Side-chain replacements in a nanobody against a DUF1033 protein

The target is a DUF1033 domain-containing protein from Bacilli. The site considered here draws on helices, strands and loops, and mixes aromatic side chains with charged ones.

Target sequence: MFKIIYMKADYEPWWQFDGWQDYIVSIEEFEAEEVFENALAEKLGQFRKKFPYENIKNQKYYAFWTHEEREYCEACEDDAQIYHGIIIEKE

Starting nanobody (VHH) sequence: EVQLVESGGGLVQPGGSLTLSCAASGFTFSDADLAWYRQAPGKKRELVAVITTDGRSDFMKSVKGRFTISRDNAKNSVYLQMNSLRAEDTAVYYCAAIDFQIDLTYWGQGTLVTVSS

Predicted starting complex, target first:
């Protein structure tokens, strides 16, 4: 079982603060590794065309962003950077 | 040998403040992301706050606006300032150093914070 999890939050996906699952936008599941690898490559390619900034951790977590996508964070009393996160899960 | 030594825990009343400190040795401190975790009795350890090598910080939702985190690379130390403490903040707090290059996390021994009237 392979999963591609897309999340959108004001932190990178690798931190996984408690409750991070509330920010999941979509989950795609695959049984075959080849199908998963092709789907991942396509999704990463689409995100790389759309977002100029990217960071990767542990070959498992991807963060994509653009500096213009920010949302006011009342607790921070400032704008917070929004990250588009991709998480890979393999079972 | 890597060592992380926490201090500053204690008993405090609701609404009170504490500063936790963590002194680090045995690695290049400026190259590590630093974090504070906590674990209450009977619960899993949870991430409270992080501070990156370039000084950017982030927090669990329930502590945003109440806690701040800072690092002093000259003293190899990371600090957690906890304000407006609540009973649910009672836990053992752990300092951690995260080296993403080798996928390794180093842990301190923990310091107890009790919030009780």
């Amino acid at each position: 079982m392979f999963k591609i999890i897309y999340m959108k939050a004001d932190y990178e996906p690798w931190w996984q603060f408690d409750g991070w699952q509330d920010y999941i936008v979509s989950i795609e599941e695959f049984e075959a590794e080849e199908v998963f690898e092709n789907a991942l490559a396509e999704k990463l390619g689409q995100f790389r065309k759309k977002f100029p900034y990217e960071n990767i951790k542990n070959q498992k977590y991807y963060a994509f962003w653009t500096h213009e996508e920010r949302e006011y964070c009342e607790a921070c009393e400032d704008d917070a950077q929004i990250y588009h996160g991709i998480i890979i899960e393999k079972e | 040998e890597v060592q992380l030594v926490e201090s500053g825990g204690g008993l405090v009343q609701p609404g009170g403040s504490l500063t936790l400190s963590c002194a680090a040795s045995g690695f290049t401190f400026s190259d590590a992301d630093l974090a504070w975790y906590r674990q209450a009795p009977g619960k899993k350890r949870e991430l409270v706050a992080v501070i990156t090598t370039d000084g950017r910080s982030d927090f669990m939702k329930s502590v945003k606006g109440r806690f701040t985190i800072s690092r002093d690379n000259a003293k190899n130390s990371v600090y957690l300032q906890m304000n407006s403490l609540r009973a649910e903040d009672t836990a053992v707090y752990y300092c951690a150093a995260i080296d993403f290059q080798i996928d390794l996390t180093y842990w301190g021994q923990g310091t107890l914070v009790t919030v009780s009237s």

Residues are numbered sequentially along each chain, not by an antibody scheme. Each variant makes one replacement in the nanobody and is compared with the reference, the best design up to that point. All structures and effects on binding described here come from computation, and none has been measured. The starting design, which is the first reference, has no reliably modelled position on the target.

1. Phe59Val, in the second binding loop (CDR2), is predicted to be deleterious. An aromatic ring gives way to a small, branched hydrocarbon. Neither design settles into a dependable pose, so the loss cannot be traced to a contact, and Phe59 stays.

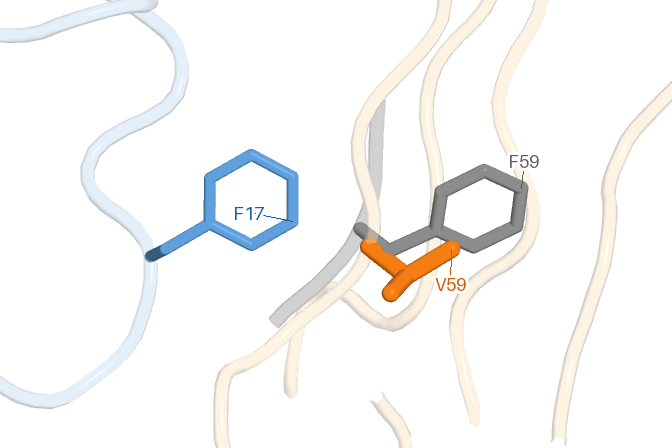
Phe59Val is shown with target Phe17, with the old side chain in gray, the new one in orange and the target in blue. In every panel, a dashed line is a polar contact in that particular model; only those that persist from model to model count as bonds in the text.

2. Arg56Tyr, also in CDR2, is expected to hurt. It exchanges a long, positively charged side chain for a neutral phenol. The charge may matter, but the nanobody's placement is uncertain with either residue. The reference is unchanged.

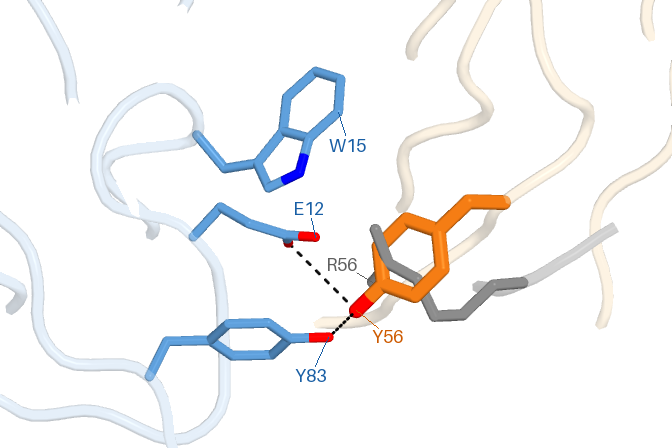
Arg56Tyr is shown with target Glu12, Trp15 and Tyr83.

3. Phe59Tyr is predicted to be neutral and is not adopted. Tyrosine keeps the ring that valine removed, which suggests that side-chain bulk is useful here, although there is still no trustworthy complex to inspect.

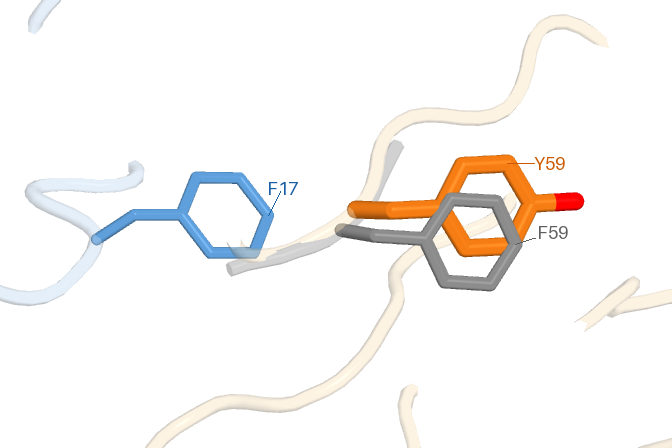
Phe59Tyr appears with target Phe17.

4. With Asp33Trp, in CDR1, the modelled interaction gets weaker. A short carboxylate becomes a large indole, altering charge and size together. Without a defined binding mode these effects cannot be separated. Asp33 is retained.

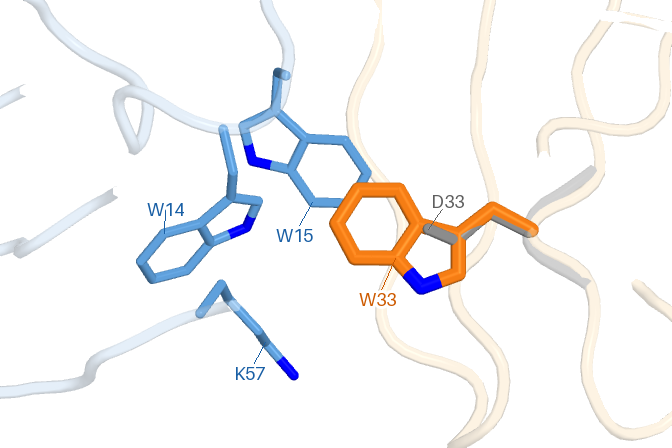
Asp33Trp is drawn with target Trp14, Trp15 and Lys57, with the old binder laid onto the new pose.

5. Ile98Tyr, in CDR3, is predicted to be deleterious. A compact aliphatic side chain becomes a longer aromatic one with a polar tip. Neither model is firm enough to show why this fares worse, and isoleucine stays.

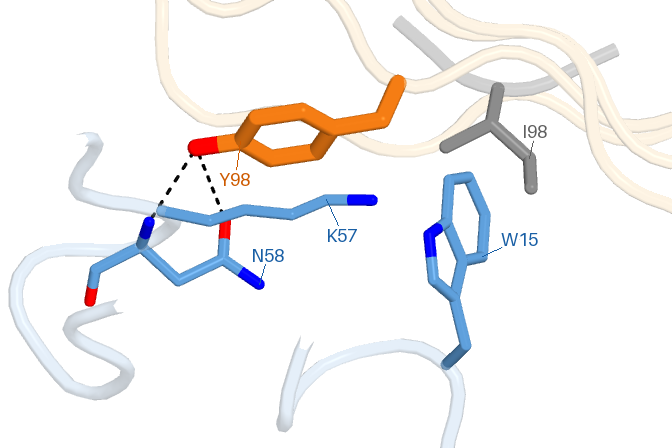
Ile98Tyr is shown with target Trp15, Lys57 and Asn58.

6. Arg56Phe weakens the modelled interaction and is set aside. The pose remains unresolved. Since phenylalanine and tyrosine both fall short of arginine, the tyrosine hydroxyl is unlikely to be the sole problem in variant 2.

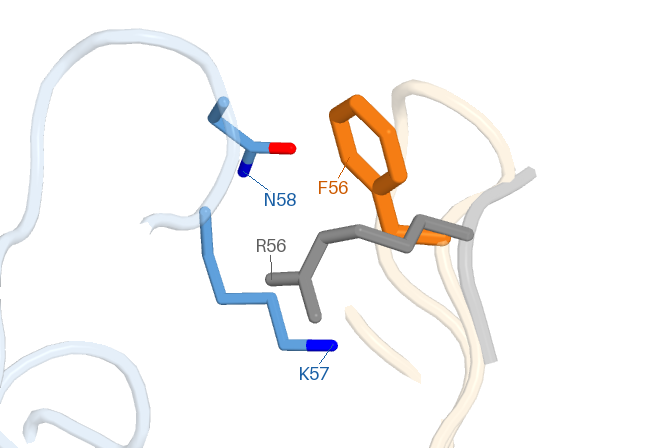
Arg56Phe appears with target Lys57 and Asn58, with the old binder superimposed on the new pose.

7. Asp33Asn is expected to hurt, so the reference stands. The amide is almost the size of the acid but has no charge. This hints that the negative charge is useful at position 33, though no partner can be identified in such uncertain models.

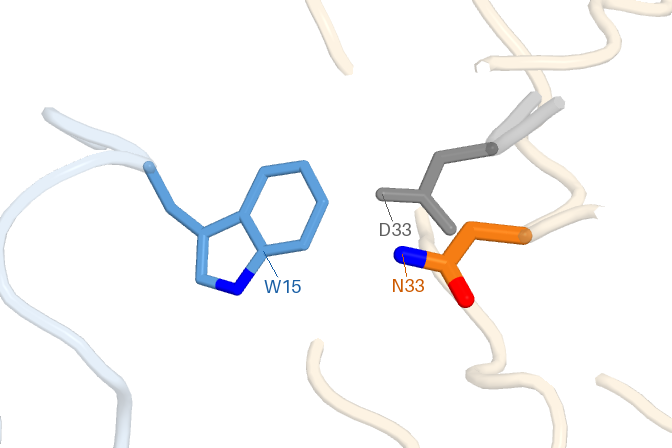
Asp33Asn is shown with target Trp15.

8. Arg56Ile is predicted to be deleterious and is dropped. Again no binding geometry is established. An aliphatic residue now joins two aromatic ones in falling short, and a plausible common cause is the loss of arginine's charged guanidinium group.

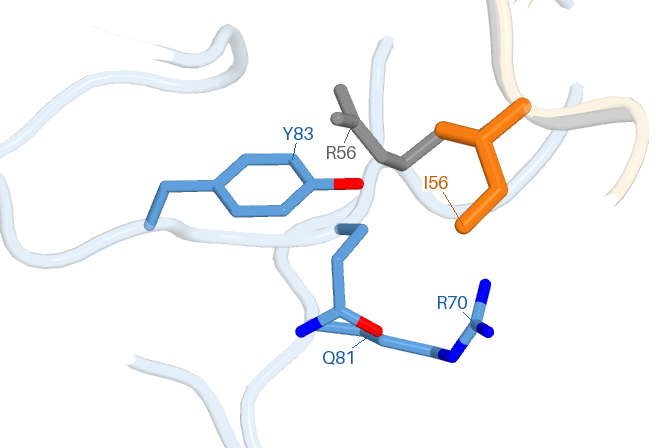
Arg56Ile is drawn with target Arg70, Gln81 and Tyr83, with the old binder laid onto the new pose.

9. With Phe100Lys, in CDR3, the modelled interaction gets weaker. A flat hydrophobic ring becomes a flexible cation, which is generally costlier to bury. That may be the reason, but no reliable contacts are available to support it. Phe100 remains.

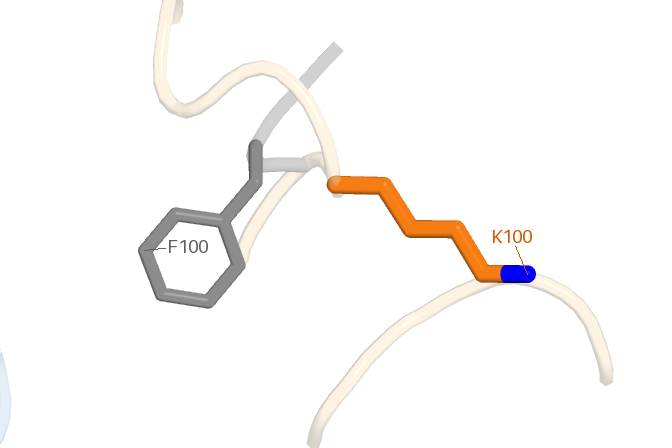
Phe100Lys is shown with the old binder superimposed on the new pose and no target residue near enough to draw.

10. Asp33Pro is expected to hurt and is not kept. Proline removes the charge and restricts the backbone, and the placement stays uncertain. Tryptophan, asparagine and proline all lack the carboxylate, so its loss is the simplest inference for all three.

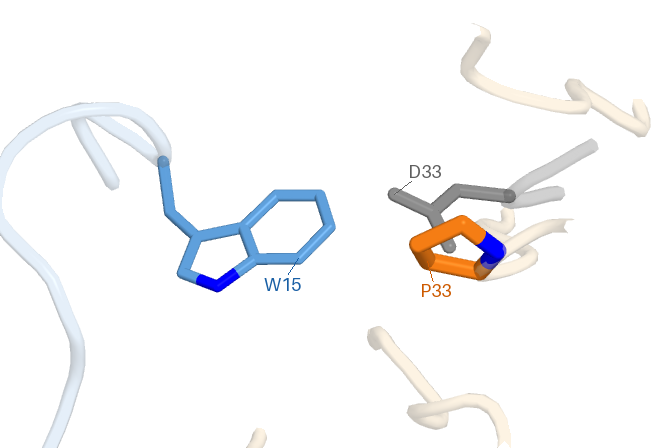
Asp33Pro appears with target Trp15.

11. Thr52Tyr, in CDR2, is predicted to be deleterious. Both residues carry a hydroxyl, but tyrosine is much larger. Crowding is possible, though neither design gives a pose in which to check it. The starting design remains the reference.

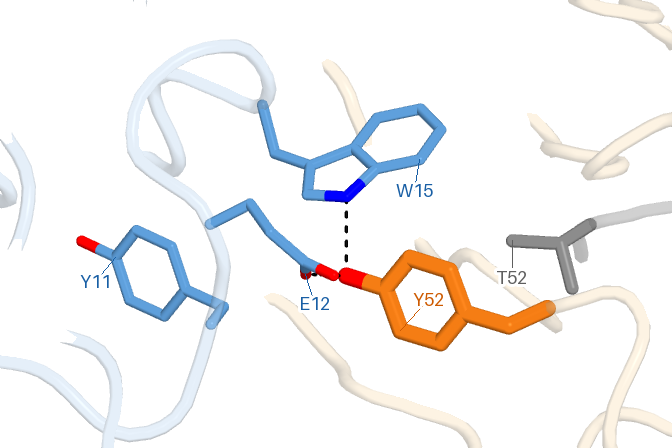
Thr52Tyr is shown with target Tyr11, Glu12 and Trp15.

12. With Asp58Asn, in CDR2, the modelled interaction gets much stronger. The nanobody now takes a well-defined position, in which its Asn58 forms a hydrogen bond to the backbone of target Asp10 and rests against target Tyr11 and Phe17. This target loop carries two acids, Asp10 and Glu12, so an aspartate probably suffers both repulsion and the cost of shedding water beside aromatic rings. Asparagine keeps the shape, removes the charge and can donate hydrogen bonds. This variant becomes the reference.

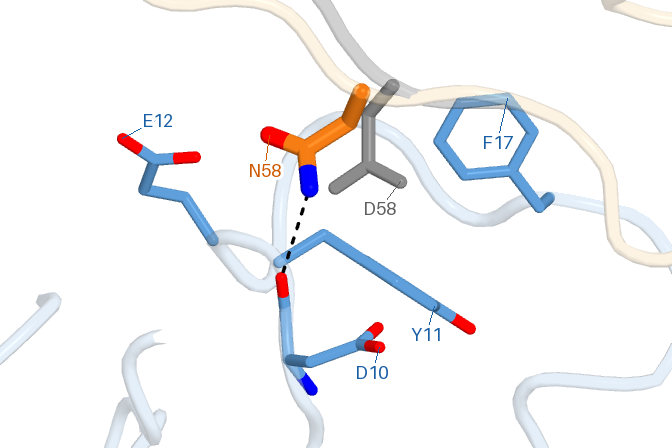
Asp58Asn is shown with target Asp10, Tyr11, Glu12 and Phe17.

13. Phe59Met is predicted to be neutral. Either side chain only grazes target Phe17, so little changes at the interface. Methionine, like tyrosine earlier, may supply bulk that valine lacks, although those variants precede Asp58Asn. Phe59 is kept.

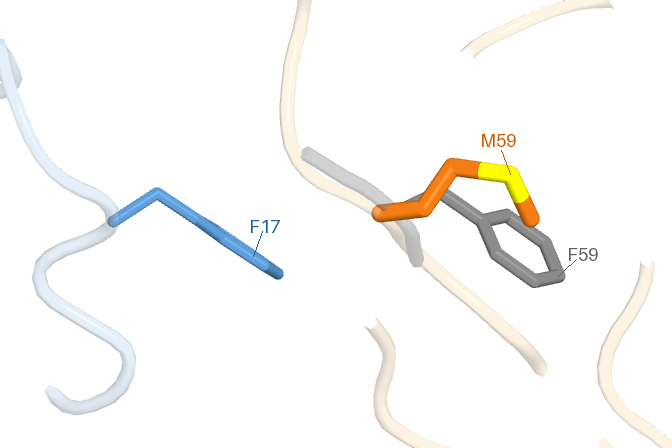
Phe59Met appears with target Phe17.

14. Thr52Ser is expected to help. Threonine makes only a glancing contact with target Trp15, and serine has no persistent contact with the target, so the contacts do not explain the gain. Removing a methyl group may let neighbouring residues settle more comfortably, which would fit the poor showing of bulky tyrosine. Ser52 joins Asn58 in the new reference.

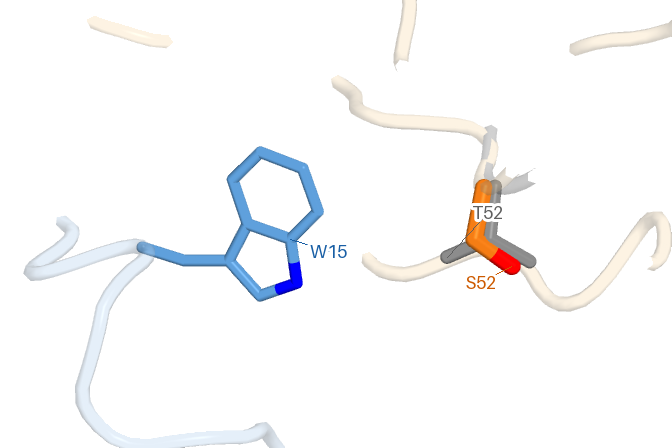
Thr52Ser is shown with target Trp15.

15. Arg56Trp is predicted to be strongly deleterious. In the reference, Arg56 forms a salt bridge with target Glu12 and a hydrogen bond to target Tyr83. Tryptophan gives up both and instead lies against target Tyr11, Glu12 and Trp15. The effects spread: nanobody Asn58 regains a hydrogen bond to the target Asp10 backbone, absent in the current reference, but loses its packing against Tyr11, while nanobody Lys64 parts from target Cys76. The new aromatic contacts apparently cannot make up for the lost charge pair, a reading that also fits tyrosine, phenylalanine and isoleucine at this position. Arg56 stays.

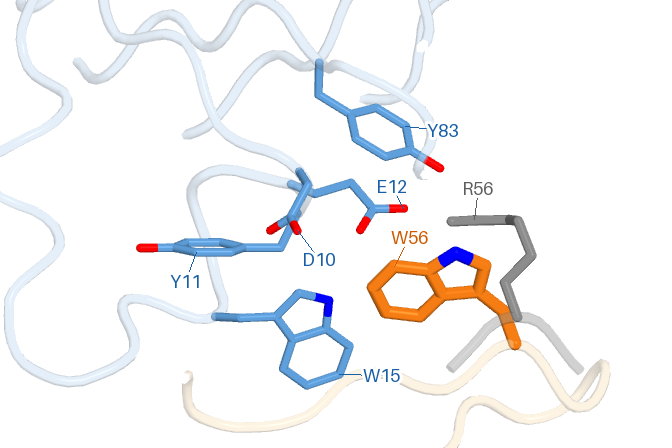
Arg56Trp is drawn with target Asp10, Tyr11, Glu12, Trp15 and Tyr83.

16. Ser52Asp is predicted to be beneficial. Serine has no lasting target contact, and aspartate brings a negative charge close to target Glu12, which would ordinarily be unfavorable. The direct contacts therefore leave the improvement unexplained. Aspartate might help organize CDR2 or orient the nanobody's Arg56, but this is conjecture. The replacement is carried forward.

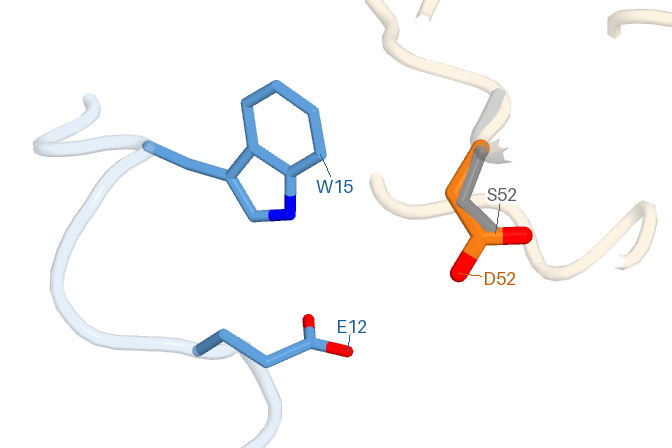
Ser52Asp is shown with target Glu12 and Trp15.

The best design overall is variant 16, which differs from the start by Asp58Asn and Thr52Asp, the latter reached by way of serine. Its interface is modelled with confidence, and its predicted interaction is much stronger than that of the starting design.

Final nanobody sequence: EVQLVESGGGLVQPGGSLTLSCAASGFTFSDADLAWYRQAPGKKRELVAVIDTDGRSNFMKSVKGRFTISRDNAKNSVYLQMNSLRAEDTAVYYCAAIDFQIDLTYWGQGTLVTVSS

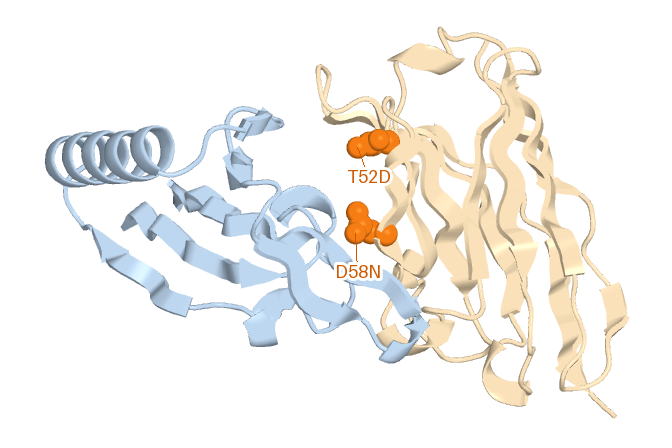
The whole final complex is shown with the target in pale blue, the nanobody in pale orange and the side chains that differ from the start as orange spheres.

The predictions favor a binder that covers this target's aromatic residues with hydrophobic side chains and pairs the nearby charges. In the final model, nanobody Phe100 lies against target Trp14, Trp15, Lys57 and Asn58. Nanobody Leu47 and Val50 cover target Trp15 and Phe17, and nanobody Met60 also meets Phe17. Salt bridges join nanobody Arg56 to target Glu12, nanobody Asp33 to target Lys57, and nanobody Lys64 to target Asp10. The framework thus takes part through Leu47, Met60 and Lys64, although no variant tests these positions, or framework Glu46, which sits near the like-charged target Asp18.

The clearest preferences are in CDR2, facing the target's acidic loop. Position 58 favors a neutral amide over an acid, and in the final model this asparagine packs against target Tyr11 and Phe17 and hydrogen bonds to target Glu12. Position 56 favors arginine over every aromatic or aliphatic residue tried. Position 52 does best with a short side chain, aspartate ahead of serine and serine ahead of threonine, while position 59 accepts phenylalanine, tyrosine or methionine. The predictions also favor keeping the acid at 33 and the ring at 100, and avoiding tyrosine at 52 or 98 and valine at 59. Although the site is rich in aromatic residues, no replacement that adds a new aromatic ring to the nanobody is predicted to help.